# Mutations in a minibinder against enamine deaminase RidA

The target is enamine deaminase RidA from Alteromonadaceae.

Target sequence: MQCRSLLFNRHYVNIDSHKNNLTTDKQEFVVNLTKLTLIAVLISFSQLALAKLKYFPHPNENAPYSLATQVDNIVYLSGQIPLDENGEMPATMPAQAKQVMLNVKMALDSLGLGMEDVFKCTVMIDDISKWPDFNAVYTTFFTNGALPARSAFGVDGLPMGAMVEVECMAHMRRM

Starting binder: SVPARQRLQLAPTLFQALYDDDEKKVSPDGYALFLKRAAEYEVSPEDGRKLFEENRAAYLKANA

Folding the sequences together gives this model.
């Protein structure tokens, strides 16, 4: 068992330490400079590693959530429901699907992004039997052949009696 | 028109999205996009440039 406090280990260490001290004005300077350079590089990496966080306020100042948030180059849009510009919702799933996807697109447009920047969506639907009606409209909003990753599921209810809610994530290409 | 002015409520959001916090500026491409969006809401080029500078000043003041 080599203990750090063994007397023979101290003598061995003292001999090696003494040789190092006697041979090494330049060598100790180089090691210290190398350590300082390594520390400076590590500090620089730490500063570059800090995540950048932005909050994009909701247009309705009374909303208890942001329009979107951004962490580095990933944009997290708040979920959209199919409210039109008059605050009304269409009566049918196909019309609500169109309106909700237009609202996603408008949120992206306000951030200088487009549907081509979307890489993930989550679909919450109050009646899963209407899934084909939603999906037929949803796919028309992704025309470049690169479809986002998607999760979809039925829910017991949505805000304001919406039939569908869509939450998407996008890539911020202006970094 | 009134609808165009109401849509300008999103100009601070667009400016914030276009602002590069590391370079502390909006790139030339970002500036062109800002003016394009303003024109889509029927804002003249002159008024679009003024709107950009107003949003820049407000953003920098809020984040000083």
């Amino acid at each position: 068992m080599q203990c750090r406090s063994l007397l023979f280990n101290r003598h061995y260490v003292n001999i090696d330490s003494h040789k190092n001290n006697l041979t090494t004005d330049k060598q100790e300077f180089v090691v210290n400079l190398t350590k300082l350079t390594l520390i400076a590089v590590l500090i620089s990496f730490s500063q570059l590693a800090l995540a950048k966080l932005k909050y994009f306020p909701h247009p309705n100042e009374n909303a208890p959530y942001s329009l979107a948030t951004q962490v580095d180059n990933i944009v997290y849009l708040s979920g959209q429901i199919p409210l039109d510009e008059n605050g009304e919702m269409p009566a049918t799933m196909p019309a609500q699907a169109k309106q909700v996807m237009l609202n996603v697109k408008m949120a992206l447009d306000s951030l200088g992004l487009g549907m081509e920047d979307v890489f993930k969506c989550t679909v919450m639907i109050d009646d899963i039997s209407k899934w084909p009606d939603f999906n037929a409209v949803y796919t028309t909003f992704f025309t470049n052949g690169a479809l986002p990753a998607r999760s979809a599921f039925g829910v017991d209810g949505l805000p304001m009696g919406a039939m569908v809610e869509v939450e998407c994530m996008a890539h911020m290409r202006r970094m | 028109s009134v609808p165009a002015r109401q849509r300008l409520q999103l100009a601070p959001t667009l400016f914030q999205a276009l602002y590069d916090d590391d370079e502390k500026k909006v790139s030339p491409d970002g500036y062109a996009l800002f003016l394009k969006r303003a024109a889509e809401y029927e804002v003249s080029p002159e008024d679009g440039r003024k709107l950009f500078e107003e949003n820049r000043a407000a953003y920098l003041k809020a984040n000083a």

All structures and binding outcomes here are computed predictions, and none comes from an experiment.

1. The first mutant changed binder Asn55 to Ser, and predicted recognition of the target improved. Neither side chain, in helix 3, touched the target steadily, so any effect was probably indirect. Elsewhere, binder Leu14 and Arg37 gained contacts around target Asp109, Ser110 and Leu113, while Gln16 lost a backbone hydrogen bond to target Lys54. This mutant became the template, the best design so far and the base for further mutations.

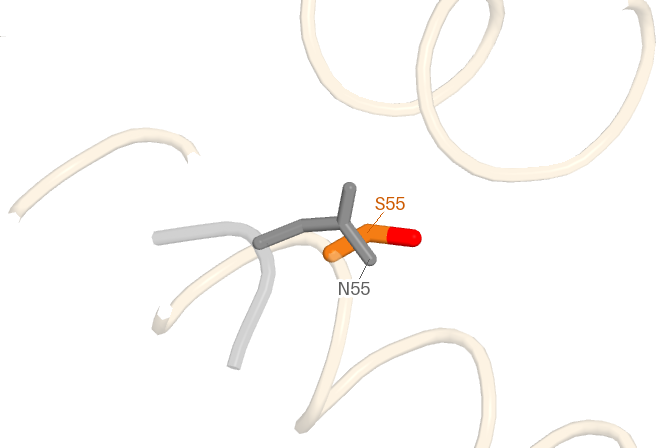
Asn55 to Ser, with the old side chain gray and the new one orange; target residues, otherwise blue, are too distant to appear. Only one of the repeated predictions is pictured each time, with dashes for its possible hydrogen bonds; a bond that most other predictions lack is treated as absent in the text.

2. Changing Ser55 to Thr weakened predicted binding relative to the template. Threonine made no steady contact either, but binder Arg37 and Asp21 lost their salt bridges to target Asp109 and Lys54, respectively. The contacts did not reveal how an added methyl group caused this. Ser55 stayed.

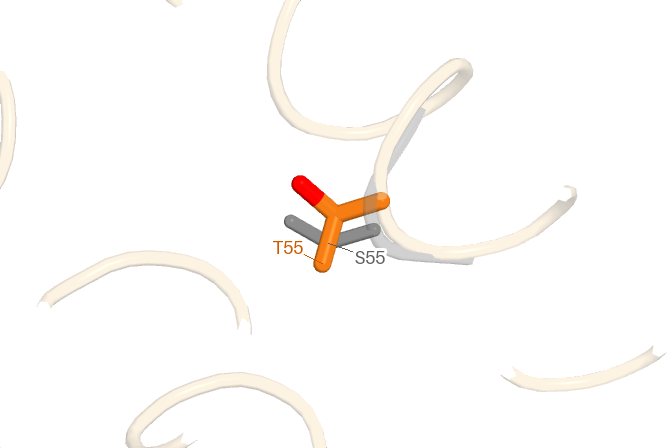
Ser55 to Thr, with no target residue close enough to draw.

3. With Gln9 to Ile, Gln16 to Met and Lys25 to Glu, the binder was predicted to bind more favorably than the template. In helix 1, Ile9 still lay against target Pro59. Met16 remained against target Phe56, trading a hydrogen bond to the Tyr55 backbone for one from its own backbone to Lys54. Loop position 25 stayed clear of the target. Nonpolar side chains plausibly suited the proline and phenylalanine rings better, though no mutation was tested alone. All three were carried forward.

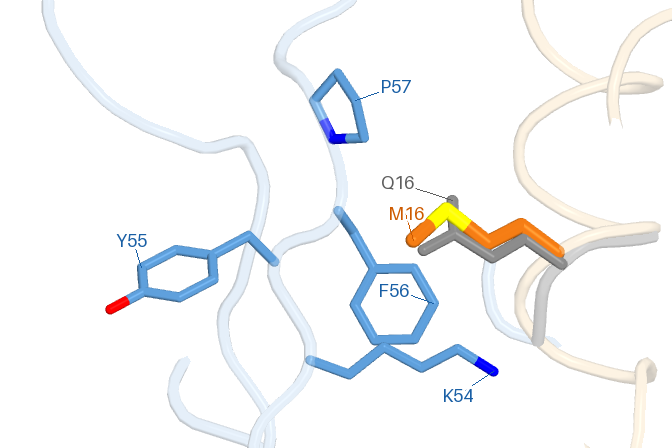
Gln16 to Met beside target Lys54, Tyr55, Phe56 and Pro57.

4. In the mutant combining Leu14 to Gln and Tyr41 to Leu, predicted recognition was far poorer, and no reliable bound arrangement emerged. Leu14 had rested on target Ser110, their backbones hydrogen bonded. Tyr41, in helix 2, had touched target Met106 and hydrogen bonded to Asp109. Leucine has no hydroxyl for that bond, and glutamine is more polar than leucine, so either mutation could have hurt. Neither was kept.

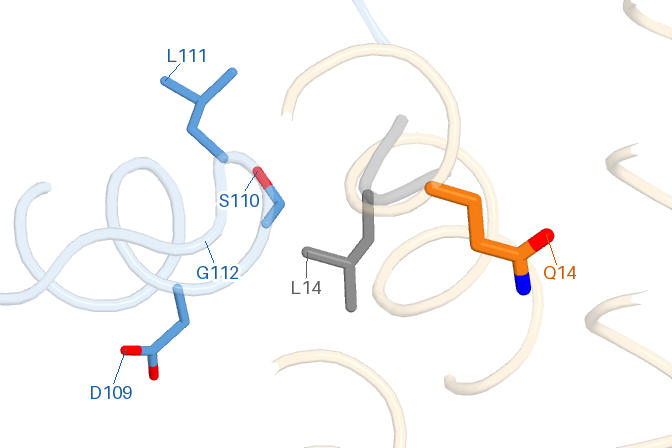
Leu14 to Gln, laid onto the template's pose, near target Asp109, Ser110, Leu111 and Gly112.

5. Gly30 to Pro with Leu33 to Tyr greatly weakened predicted binding, leaving the binder's placement uncertain. Both sat in helix 2, where Gly30 had no steady contact and Leu33 lay against target Gly112. Tyrosine may have been too bulky for so close an approach to the target backbone, or proline may have strained the helix. The template stood.

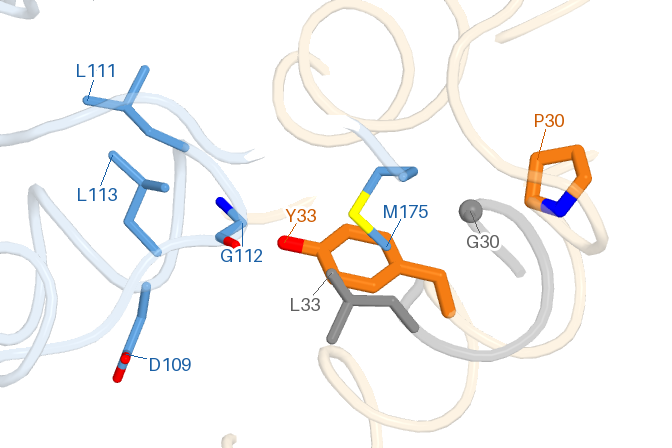
Leu33 to Tyr and Gly30 to Pro, laid onto the template's pose, near target Asp109, Leu111, Gly112, Leu113 and Met175.

6. The mutant with Leu10 to Phe and Tyr41 to Leu was predicted to bind less favorably than the template and was dropped. Phe10 lost leucine's contact with target Ser110, and Leu41 lost tyrosine's hold on Met106 and Asp109. Binder Leu14 also came away from Ser110. Because Leu41 still allowed a modelled complex here, Gln14 may have contributed to the larger loss in mutant 4.

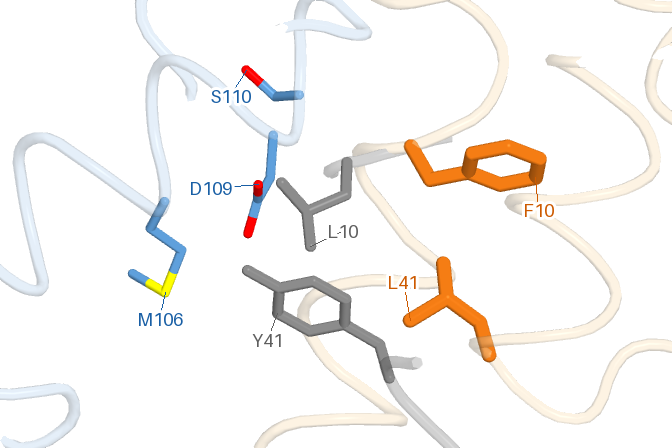
Tyr41 to Leu and Leu10 to Phe near target Met106, Asp109 and Ser110.

7. With Pro3 to Leu and Leu18 to Ser, predicted recognition was much poorer. Pro3, near the start of helix 1, had touched target Glu85, whereas Leu3 did not. Position 18 had no steady contact in either form. The binder shifted, and its Arg37 no longer nestled against target Asp109. The mutations may have disturbed how helix 1 was supported, and both were discarded.

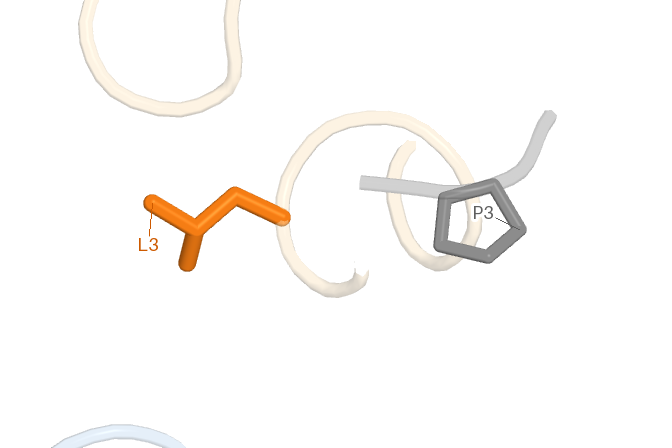
Pro3 to Leu, with the old binder laid onto the new pose and no target residue close enough to draw.

8. Leu14 to Phe, Asp22 to Ile and Ser27 to Pro together sharply weakened predicted binding, and no dependable pose was found. Phenylalanine may have crowded the spot where Leu14 met target Ser110. In the binder's loop, Ile22 could not replace the salt bridge from Asp22 to target Lys52, while Pro27 constrained a position that had no steady contact. The causes could not be separated, and the template remained.

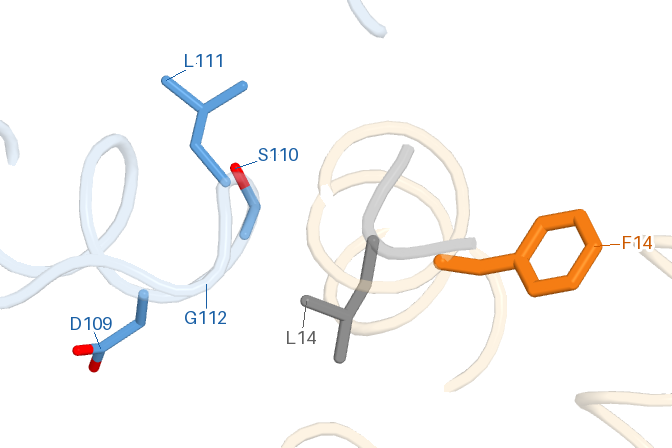
Leu14 to Phe, laid onto the template's pose, near target Asp109, Ser110, Leu111 and Gly112.

9. With Arg7 to Tyr and Ile9 to Leu, the binder was computed to bind far more favorably than the template. The contacts explained little of this. Position 7 never touched the target steadily, and Leu9 gave up isoleucine's contact with target Pro59. Binder Val2 reached target Glu85, while Asp21 lost its salt bridge to Lys54. Helix 1 may have become more stable or better seated. This mutant became the template.

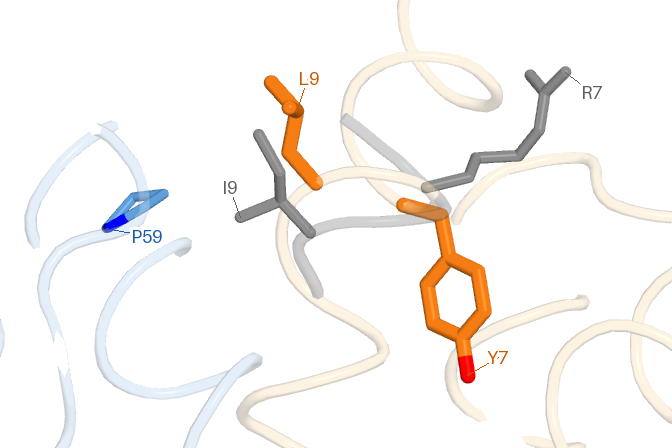
Ile9 to Leu and Arg7 to Tyr, with target Pro59.

10. In the mutant carrying Leu18 to Gly and Arg37 to Gln, predicted recognition was far poorer. Gln37, in helix 2, still touched target Asp109 but lacked arginine's salt bridge to it and hydrogen bond to the Leu113 backbone, as expected of a shorter, uncharged side chain. Gly18 lost the contact Leu18 made with target Arg174 in this template, and may also have loosened helix 1. Neither was retained.

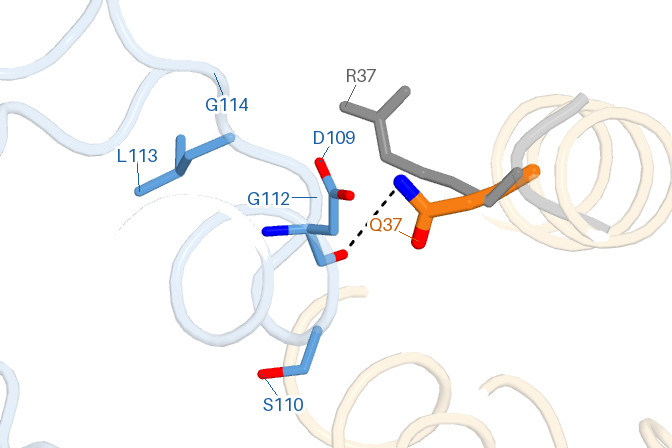
Arg37 to Gln near target Asp109, Ser110, Gly112, Leu113 and Gly114.

11. Leu10 to Ser, Thr13 to Gln and Tyr41 to Lys greatly weakened predicted binding. Ser10 only grazed target Ser110, where leucine had covered both it and Met106. Gln13 exchanged threonine's packing on target Phe56 and Ser110 for a hydrogen bond to the Pro57 backbone. Lys41, despite its complementary charge, did not engage target Asp109 as tyrosine had. New polar contacts from the binder's loop apparently could not offset these losses, and the template was kept.

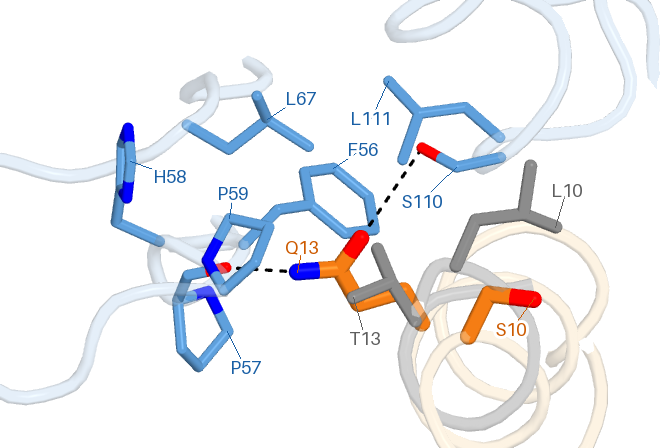
Thr13 to Gln and Leu10 to Ser near target Phe56, Pro57, His58, Pro59, Ser110 and Leu111.

12. The Asp22 to Arg mutant was predicted to bind about as favorably as the template. By now Asp22 only brushed target Lys52, and arginine made no steady contact. Tolerance of a charge reversal suggested that this loop position contributed little. Asp22 stayed.

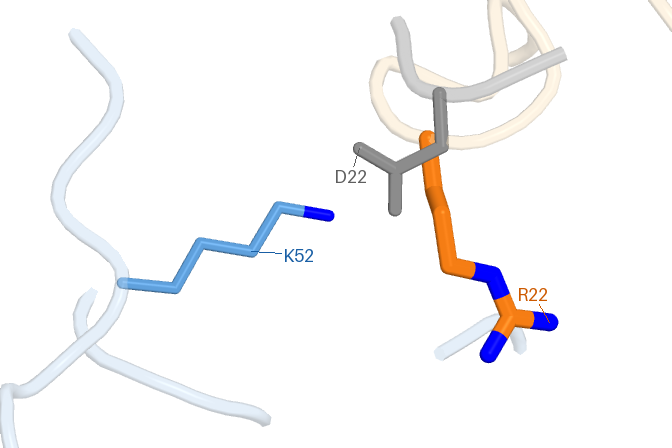
Asp22 to Arg near target Lys52.

13. With Thr13 to Trp, Met16 to Asp and Asp22 to Gln, predicted recognition was much poorer. Trp13 reached target Pro57 and Pro59 and kept Ser110, but left Phe56. Asp16 lost methionine's contacts with Phe56 and Pro57, and Gln22 made none. The binder shifted, pulling its Leu10 and Leu14 off Ser110 and bringing its Glu40 near the like-charged target Asp109, although new salt bridges formed. Bulk at 13 or charge at 16 seemed likelier causes than Gln22. None was kept.

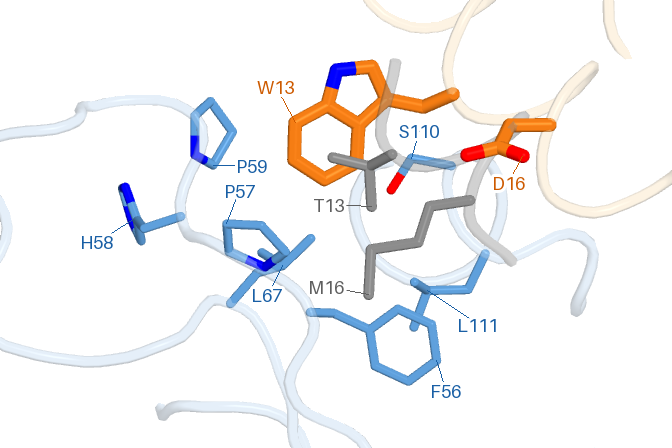
Thr13 to Trp and Met16 to Asp near target Phe56, Pro57, His58, Pro59, Ser110 and Leu111.

14. Leu9 to Val with Leu10 to Val improved predicted binding. Val9 settled against target Pro59 and Met106, which Leu9 had not steadily touched, and Val10 preserved the contacts with Met106 and Ser110. Binder Ala17 lost a backbone hydrogen bond to target Arg174. Compact nonpolar side chains may have let helix 1 fit more snugly, and both valines entered the template.

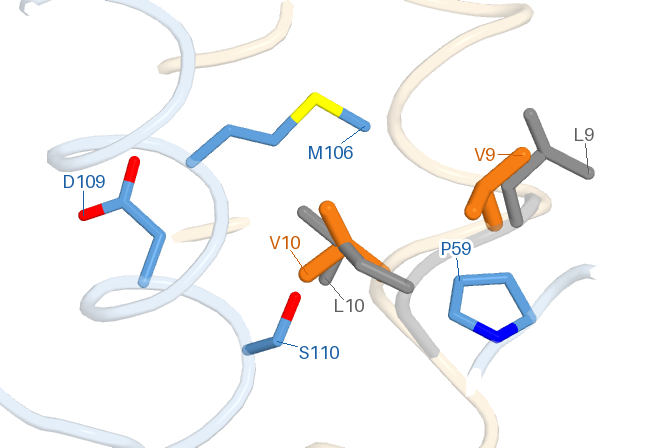
Leu10 to Val and Leu9 to Val near target Pro59, Met106, Asp109 and Ser110.

15. The Tyr41 to Asn mutant was computed to bind far less favorably than the template. Asparagine lost both the packing and the hydrogen bond with target Asp109, and binder Val2, Gln6 and Val9 lost contacts too. This lone mutation isolated the value of Tyr41. Since leucine and lysine had also lacked steady contact here, the site probably needed tyrosine's combination of ring, reach and hydroxyl. Tyr41 stayed.

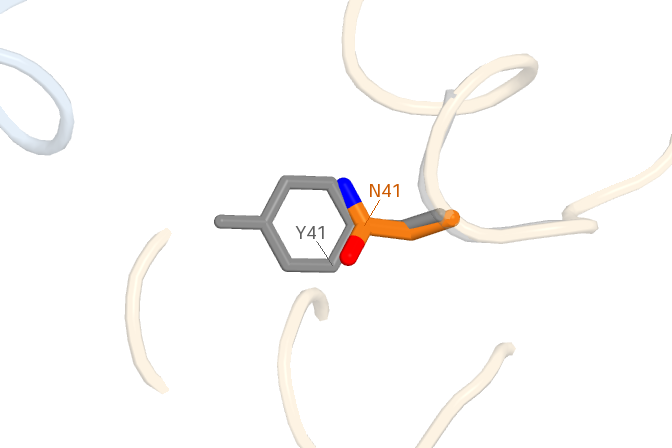
Tyr41 to Asn, with the old binder laid onto the new pose and no target residue close enough to draw.

16. With Val9 to Ile and Ala17 to Ile, predicted recognition was far poorer. Ile9 kept target Pro59 and Met106 and added Glu85, while Ile17 touched Phe56 and Leu111 as alanine had. However, binder Val2, Thr13 and Leu33 lost their respective contacts with target Glu85, Phe56 and Gly112. Isoleucine had been tolerated at 9 earlier, so Ile17 may have wedged the surfaces apart, though it was not tested alone. Both mutations were dropped.

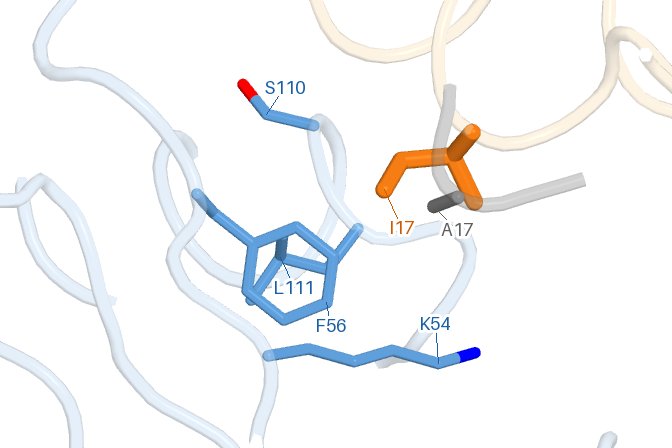
Ala17 to Ile near target Lys54, Phe56, Ser110 and Leu111.

The best design was mutant 14, predicted to bind far better than the start, with a confidently modelled interface. It carried Arg7 to Tyr, Gln9 to Val, Leu10 to Val, Gln16 to Met, Lys25 to Glu and Asn55 to Ser.

Final binder: SVPARQYLVVAPTLFMALYDDDEKEVSPDGYALFLKRAAEYEVSPEDGRKLFEESRAAYLKANA

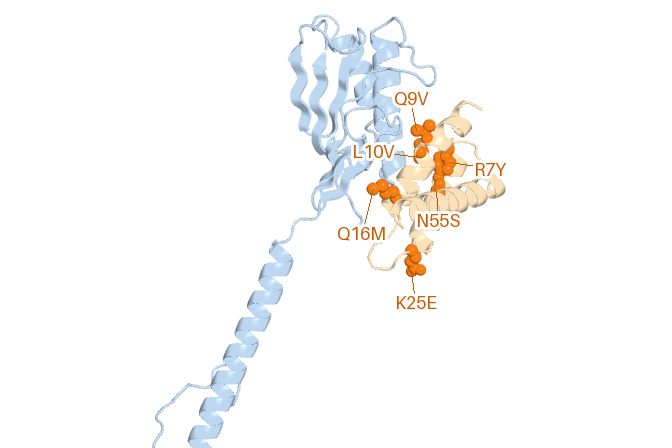
The final complex, with the target pale blue, the binder pale orange and side chains that differ from the start as orange spheres.

The predictions favor a binder whose first helix lays modest, mostly nonpolar side chains across target Phe56, Pro57, Pro59, Met106, Ser110 and Leu111. That means valine at 9 and 10, threonine at 13, leucine at 14, methionine at 16 and alanine at 17. From the second helix, they favor Leu33 against target Gly112 and both Arg37 and Tyr41 engaging Asp109, with the clearest evidence for Tyr41. Position 22 appears permissive, whereas serine is preferred at 55 despite its lack of contact.

The predictions disfavor replacing Tyr41 or removing the charge at 37. They also argue against bulkier residues at 10, 13, 14, 17 and 33, polar ones at 10 and 14, aspartate at 16 and loss of Leu18, although those warnings rest on mutations made in combination.